# Side-chain replacements in an antibody Fv against a Death-on-curing family protein

The starting antibody covered a mostly helical face of its target, a Death-on-curing family protein. Charged and polar side chains there bordered a patch of exposed leucine, isoleucine and aromatic residues.

Target: MTRYLTPEEIIAINLQVIREFSPNEQAGVRAPELLDSALNRPRQSVFGQDAYPTIYDKAAALFESLVQNHPFHNANKRTAFLALLQFLSYNGYTFMMEPKQAEDFVVDVVNHKYAFEEIVGALRRHAGRR

Starting Fv: VH: EVQLVESGGGLVQPGGSLRLSCAASGFTLSSYPMHWVRQAPGKGLEWVAYIATYLGLTSYADSVKGRFTISADTSKNTAYLQMNSLRAEDTAVYYCARVADGTPNLNNSALEYWGQGTLVTVSS VL: DIQMTQSPSSLSASVGDRVTITCRASQSINDHLAWYQQKPGKAPKLLIYSASSLQSGVPSRFSGSRSGTDFTLTISSLQPEDFATYYCQQGLTFFTITFGQGTKVEIK

Computed backbone of the complex, before any changes:
Amino acid sequence: MTRYLTPEEIIAINLQVIREFSPNEQAGVRAPELLDSALNRPRQSVFGQDAYPTIYDKAAALFESLVQNHPFHNANKRTAFLALLQFLSYNGYTFMMEPKQAEDFVVDVVNHKYAFEEIVGALRRHAGRR
Amino acid sequence: EVQLVESGGGLVQPGGSLRLSCAASGFTLSSYPMHWVRQAPGKGLEWVAYIATYLGLTSYADSVKGRFTISADTSKNTAYLQMNSLRAEDTAVYYCARVADGTPNLNNSALEYWGQGTLVTVSS
Amino acid sequence: DIQMTQSPSSLSASVGDRVTITCRASQSINDHLAWYQQKPGKAPKLLIYSASSLQSGVPSRFSGSRSGTDFTLTISSLQPEDFATYYCQQGLTFFTITFGQGTKVEIK
């Protein structure tokens, strides 16, 4: 059974990221409907079947939507990345990517350099079952 | 056998600096989040700092932010706490701690392994 | 900031008594709560993680429960070795934790 992030968990991540890394920036939700859309994307079904059938598919959907929807006032990239890690961890996966590589990966997704299937592929290569 | 050994505690004057070490054995330090937790004499536990080297992520309690820096040397399997601008209220036993085995690293904040602690005394 | 209000601050009980210690979180923390035992001069020992999961090697007389933001540690039949101070700890986000103030359990 898939464990999904709650809004309170992801908002808590954003608040802490702002406090730790950019304390002068406004924290919190800028666009609640865009946050809700991102959190619900991994749960979507089409004709009674999961649109995102694997944990990797669901994680990619969550991460891409958070990054691209920009639902927080600030720290959207870092919040999205930590939410990705939290989601994978909840579902028994450990993300293993060198820090500089991870930074570049996030930036490339922000800049639309990856198709959705390429994001999924990156997660399959770098997130292993524990 | 997982072991954590703190060192570097001692007597220091207010405004001074001290560096604590946490030597890890029985596991690869860079694979697990590590914490520093302190306990003033006769008082409760207070979280101080967090590091996950594999994420490049650190976090600090408000009481130490800007004065303390957590770091790690993966080649020595050792974590550090650099303490600057020390105050009397920083007097405590300092523990390093690691999260529990067998749980996902990122969603488990429970601390299974603890060192024996090193005493820091900040006094004139 | 998430505050953990732990009560009572101390209690006295006899061997065999049922002991209950509570923590209340200032906001929802889901199941991200741990309980620790600490004896004088020693490092804390993990008892319960994820609100109700018993750590390996911990006697079954210890249990944890959750009702909303209220968390309870129960010792079903107090033993002489259970004399200690107990702490709750929240970790809603994995990079920040907060401890309760502690409960000192005195036997008799």

All structures and binding effects described here were computed, and none was measured. Numbering runs sequentially along each chain. Each variant was built on and compared with the best design so far, called the template.

Variant 1. Heavy-chain tyrosine 32 to alanine and asparagine 105 to histidine were combined with light-chain asparagine 30 to lysine. Predicted binding was worse. Light-chain Asn30 had hydrogen-bonded to target Glu9, while the heavy-chain positions had made little or no contact. Lysine might have paired with that glutamate, but no reliable pose emerged, and the cause remained unresolved.

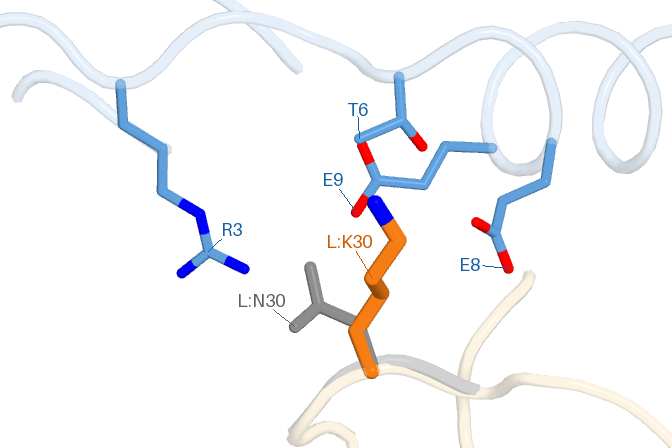
Light-chain asparagine 30 to lysine near target Thr6 and Glu9, with the old side chain gray, the new one orange and target residues blue. The close-ups each come from a single predicted structure, whose polar contacts are dashed; only those that persist from model to model count as bonds in the text.

Variant 2. With heavy-chain threonine 103 to aspartate, plus light-chain phenylalanine 94 to histidine and phenylalanine 95 to tryptophan, the Fv was predicted to be a looser partner. Both phenylalanines had rested on target Leu82, whereas the threonine had only grazed target Arg130. The variant could not be placed confidently, perhaps because more polar or bulkier rings fitted that leucine poorly.

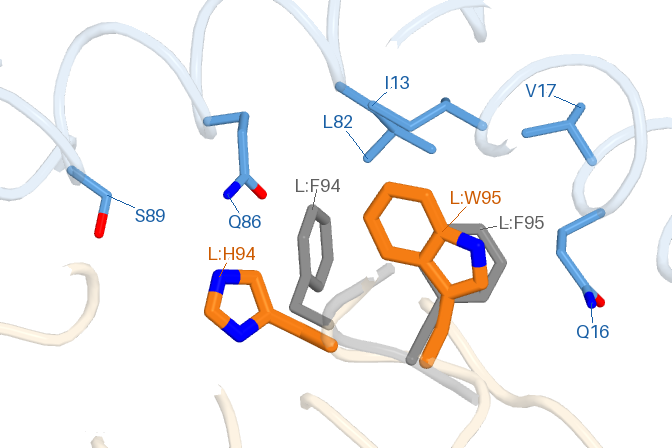
Light-chain phenylalanine 94 to histidine and phenylalanine 95 to tryptophan, overlaid near target Gln16 and Leu82.

Variant 3. According to the prediction, the light-chain phenylalanine 95 to glycine variant bound worse than the template. The ring had lain against target Gln16 and Leu82, and without it no dependable pose was found. Glycine probably left a gap and loosened the loop.

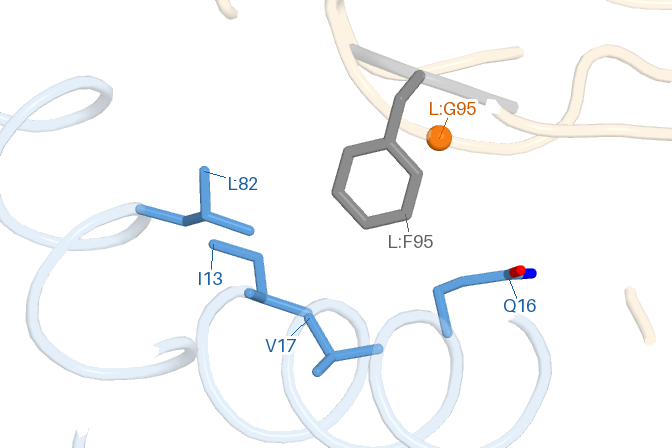
Light-chain phenylalanine 95 to glycine, overlaid near target Gln16 and Leu82.

Variant 4. Heavy-chain leucine 55 to tyrosine was assessed, and its computed binding was far better. Leucine had touched target Leu85. Tyrosine packed against target Phe81, Leu85 and Pro99 and hydrogen-bonded to the backbone of target Phe95 and Met97. Its ring apparently filled a hydrophobic site while its hydroxyl reached the polar backbone beyond. Elsewhere, light-chain Phe95 gained contact with target Ile13, and light-chain Asn30 lost its bond to target Glu9. This variant became the template.

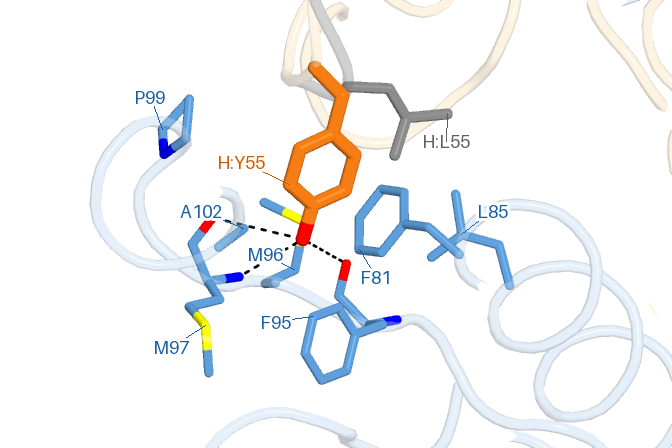
Heavy-chain leucine 55 to tyrosine among target Phe81, Leu85, Phe95, Met97 and Pro99.

Variant 5. Light-chain leucine 92 to proline was predicted to make the Fv a far looser partner. Leucine had packed against target Glu9 and Ala12, and the variant had no convincing pose. Proline restricts the backbone and may have distorted a loop whose next residues also met the target.

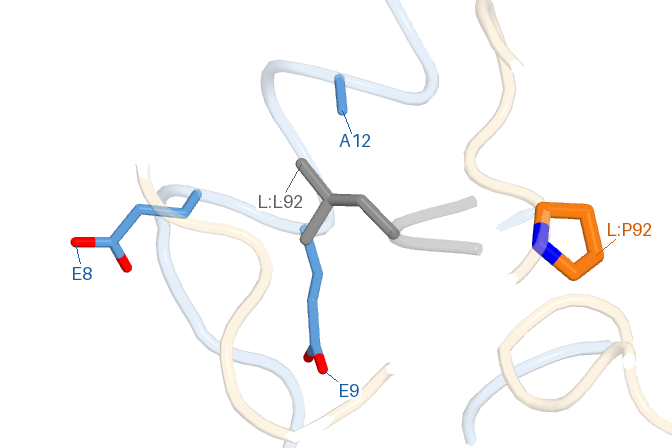
Light-chain leucine 92 to proline, overlaid near target Glu9 and Ala12.

Variant 6. As modelled, the light-chain histidine 32 to methionine variant bound worse than the template. Histidine had both packed against and hydrogen-bonded to target Glu9 and Tyr90. Methionine kept only the Tyr90 packing, and the pose moved, suggesting that this site needed the polar ring.

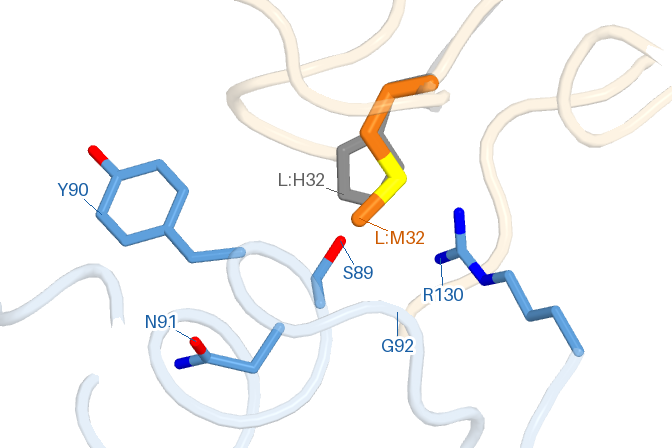
Light-chain histidine 32 to methionine near target Ser89 and Tyr90.

Variant 7. Heavy-chain proline 104 to phenylalanine accompanied light-chain phenylalanine 94 to histidine and threonine 96 to asparagine. Computed binding was worse. The new phenylalanine reached target Thr94, Phe95 and Met96, and the asparagine added a hydrogen bond to target Gln16. However, light-chain position 94 lost its packing against target Leu82 and Gln86, which may have outweighed those gains.

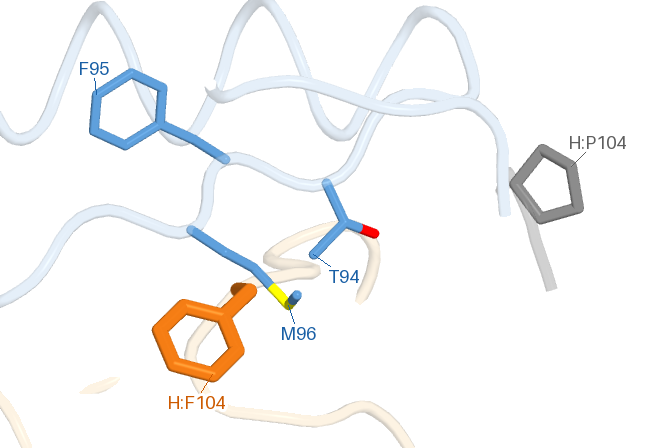
Heavy-chain proline 104 to phenylalanine beside target Thr94, Phe95 and Met96.

Variant 8. With heavy-chain serine 59 to tyrosine and asparagine 108 to aspartate, plus light-chain asparagine 30 to aspartate, the Fv was expected to be a far looser partner. Tyrosine packed against target Glu20 and Phe21 but gave up serine's hydrogen bonds to target Gln16 and Glu20. Light-chain Asp30 brought negative charge close to target Glu9, while heavy-chain Asp108 kept the bond to target Ser89. Lost bonds and repulsion could both have contributed.

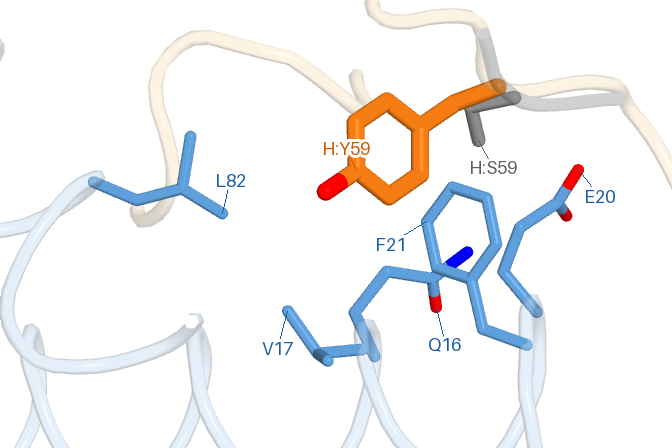
Heavy-chain serine 59 to tyrosine near target Gln16, Glu20 and Phe21.

Variant 9. Heavy-chain tyrosine 55 to lysine, with light-chain serine 28 to threonine and phenylalanine 95 to arginine, gave far worse predicted binding than the template. No trustworthy pose remained. The serine had been peripheral, so the likelier cause was putting charges where rings had covered target Phe81, Leu85, Ile13 and Leu82.

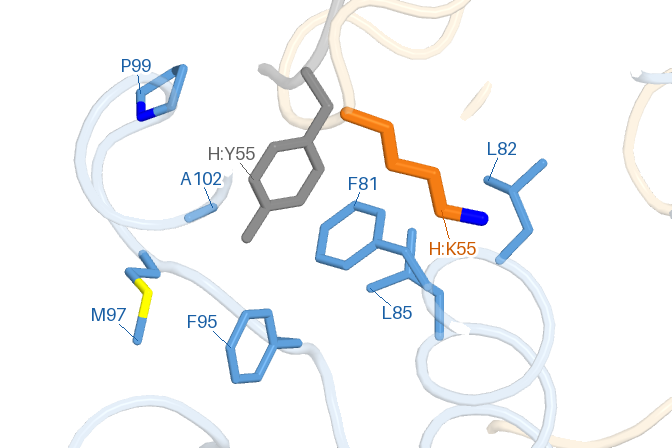
Heavy-chain tyrosine 55 to lysine, overlaid near target Phe81, Leu85 and Pro99.

Variant 10. Heavy-chain tyrosine 55 to phenylalanine was tested alone, and its predicted binding was worse. Removing the hydroxyl eliminated the bonds to the target backbone, and the ring retained only target Phe81. The pose shifted, and the salt bridge from heavy-chain Asp62 to target Arg19 was among the other losses. The hydroxyl therefore seemed to hold the ring in place.

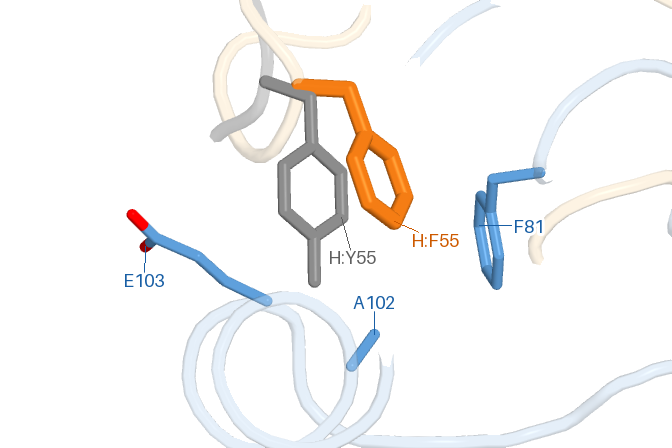
Heavy-chain tyrosine 55 to phenylalanine near target Phe81 and Ala102.

Variant 11. With heavy-chain tyrosine 55 to phenylalanine and valine 99 to glycine, plus light-chain threonine 93 to isoleucine, the modelled Fv was a looser partner. The ring again lacked backbone bonds and settled against target Phe21, Arg78 and Phe81 in a shifted pose. Salt bridges to target Arg19 and Glu20 disappeared. Isoleucine kept target Ile13 but lost Ala12, and heavy-chain position 99 made no lasting contact either way.

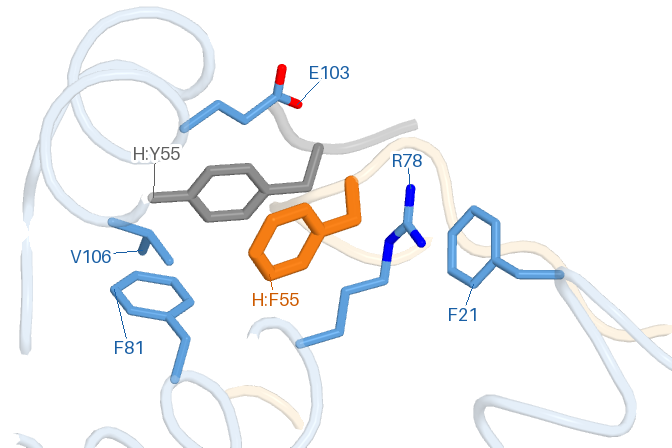
Heavy-chain tyrosine 55 to phenylalanine near target Phe21, Arg78 and Phe81.

Variant 12. According to the prediction, the light-chain asparagine 30 to glycine variant bound worse than the template. Asparagine had only brushed target Thr6 and Glu9, yet its neighbours suffered. Light-chain Asp31 lost its salt bridge to target Arg3, light-chain His32 its bond to target Tyr90, and light-chain Leu92 its contact with target Glu9. Glycine may have made the loop too flexible.

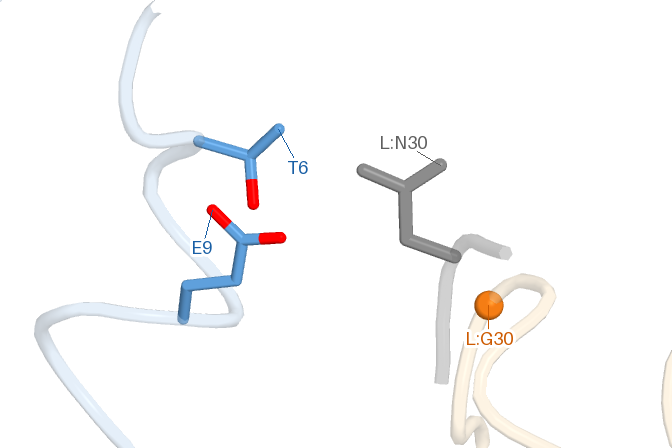
Light-chain asparagine 30 to glycine near target Thr6 and Glu9.

Variant 13. Heavy-chain tyrosine 54 to phenylalanine, tyrosine 55 to methionine and serine 59 to tyrosine were assessed together. Computed binding was far worse, with no reliable pose. Both original tyrosines had hydrogen-bonded to the target backbone around Met97, and the serine to target Gln16 and Glu20. Removing or displacing all these hydroxyls probably unseated the loop.

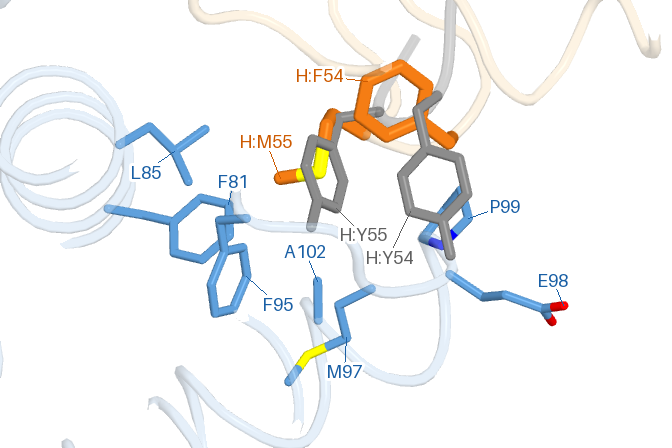
Heavy-chain tyrosine 54 to phenylalanine and tyrosine 55 to methionine near target Met97, Glu98 and Pro99.

Variant 14. With heavy-chain threonine 58 to tryptophan, aspartate 101 to asparagine and asparagine 107 to tryptophan, the Fv was predicted to be a tighter partner. Where the old residues had scarcely reached the target, heavy-chain Trp58 packed against target Phe21 and heavy-chain Trp107 against target Leu85. Heavy-chain position 101 still made no steady contact. Light-chain Ser28 gained packing against target Glu8, and light-chain Asn30 regained its bond to target Glu9. Covering more hydrophobic surface plausibly helped, although no replacement was tested alone. This variant became the template.

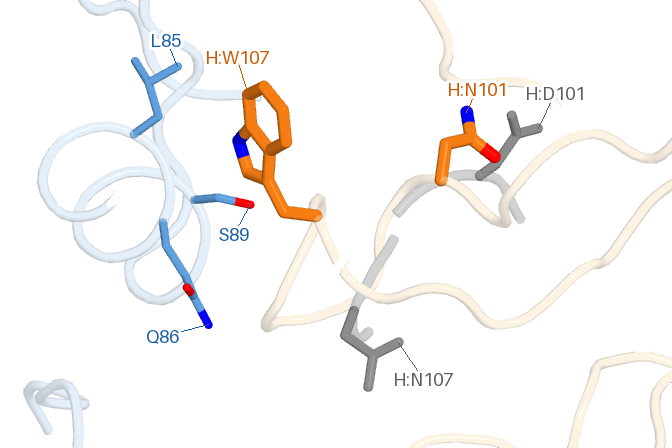
Heavy-chain asparagine 107 to tryptophan and aspartate 101 to asparagine, with target Leu85, Gln86 and Ser89.

Variant 15. As modelled, the heavy-chain tyrosine 54 to tryptophan variant bound worse than the template. Tryptophan kept the backbone bond to target Met97 and the packing against Pro99, but lost target Met96. Heavy-chain Tyr55 recovered a bond to target Phe95 that had lapsed in the template, so the contacts explained the result only partly.

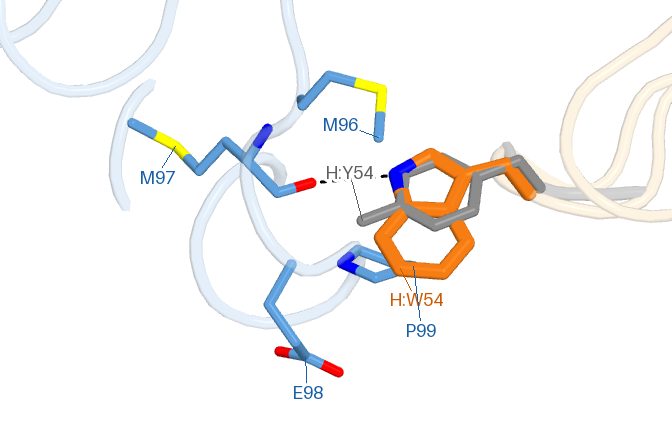
Heavy-chain tyrosine 54 to tryptophan beside target Met96, Met97 and Pro99.

Variant 16. Heavy-chain serine 59 to glutamate and leucine 106 to alanine were combined with light-chain phenylalanine 94 to leucine. Predicted binding was far worse, and the pose was uncertain. The serine had sat against target Glu20, where glutamate would probably be repelled. The other replacements shrank side chains that had touched target Ser89, Arg130 and Gln86.

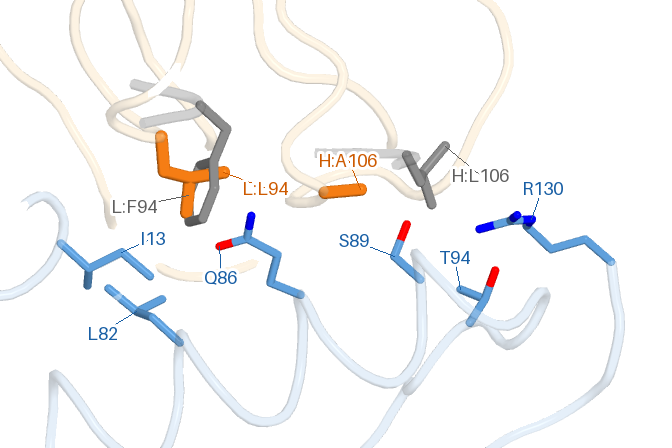
Heavy-chain leucine 106 to alanine and light-chain phenylalanine 94 to leucine, overlaid near target Gln86, Ser89 and Arg130.

Variant 17. With heavy-chain leucine 57 to valine, plus light-chain aspartate 31 to glycine and leucine 92 to proline, the Fv was expected to be a far looser partner. It could not be placed reliably. Heavy-chain Leu57 had packed against target Phe21 and Leu82, and the aspartate had paired with target Arg3. The proline, already very damaging alone, may have been enough.

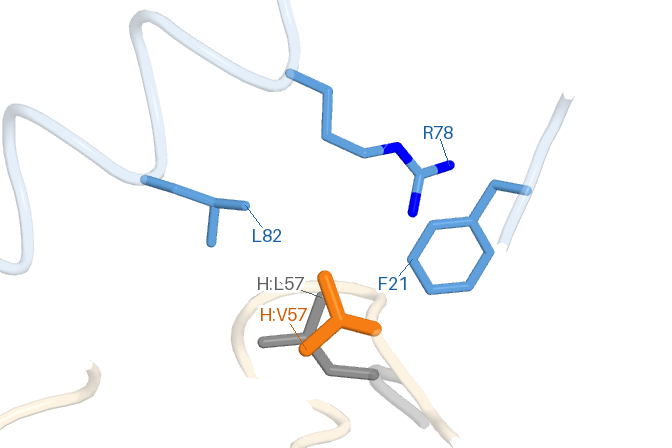
Heavy-chain leucine 57 to valine near target Phe21, Arg78 and Leu82.

The best design was variant 14, carrying heavy-chain Tyr55, Trp58, Asn101 and Trp107. Its predicted binding was far better than that of the starting Fv, and its interface was modelled with moderate confidence.

Final Fv: VH: EVQLVESGGGLVQPGGSLRLSCAASGFTLSSYPMHWVRQAPGKGLEWVAYIATYYGLWSYADSVKGRFTISADTSKNTAYLQMNSLRAEDTAVYYCARVANGTPNLWNSALEYWGQGTLVTVSS VL: DIQMTQSPSSLSASVGDRVTITCRASQSINDHLAWYQQKPGKAPKLLIYSASSLQSGVPSRFSGSRSGTDFTLTISSLQPEDFATYYCQQGLTFFTITFGQGTKVEIK

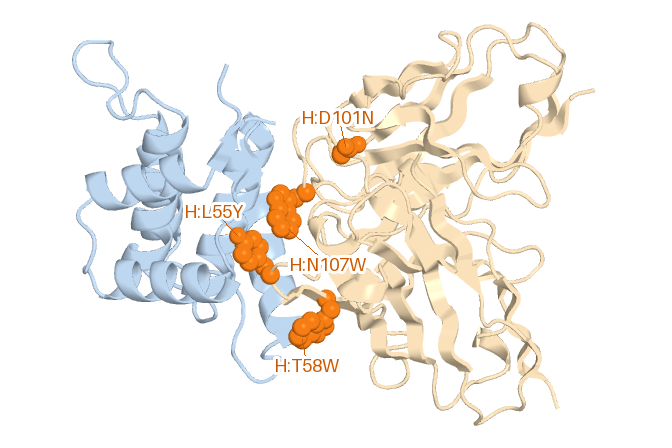
The final complex, with the target pale blue, the binder pale orange and side chains that differ from the start as orange spheres.

The predictions most clearly favored tyrosine at heavy-chain position 55, with its ring on target Phe81, Leu85 and Pro99 and its hydroxyl at the target backbone near Met97. They also preferred tyrosine to tryptophan at heavy-chain position 54. Heavy-chain Trp58 and Trp107, covering target Phe21 and Leu85, were favored as a set with heavy-chain Asn101.

In the light chain, the favored residues were a hydrogen-bonding His32, hydrophobic Leu92 and aromatic Phe95. Evidence from combined replacements also pointed to keeping light-chain Phe94 and a small, polar heavy-chain Ser59. The predictions argued against glycine or proline at the light-chain loop positions tested and, less directly, against charges on the hydrophobic patch or acidic side chains beside target Glu9 and Glu20.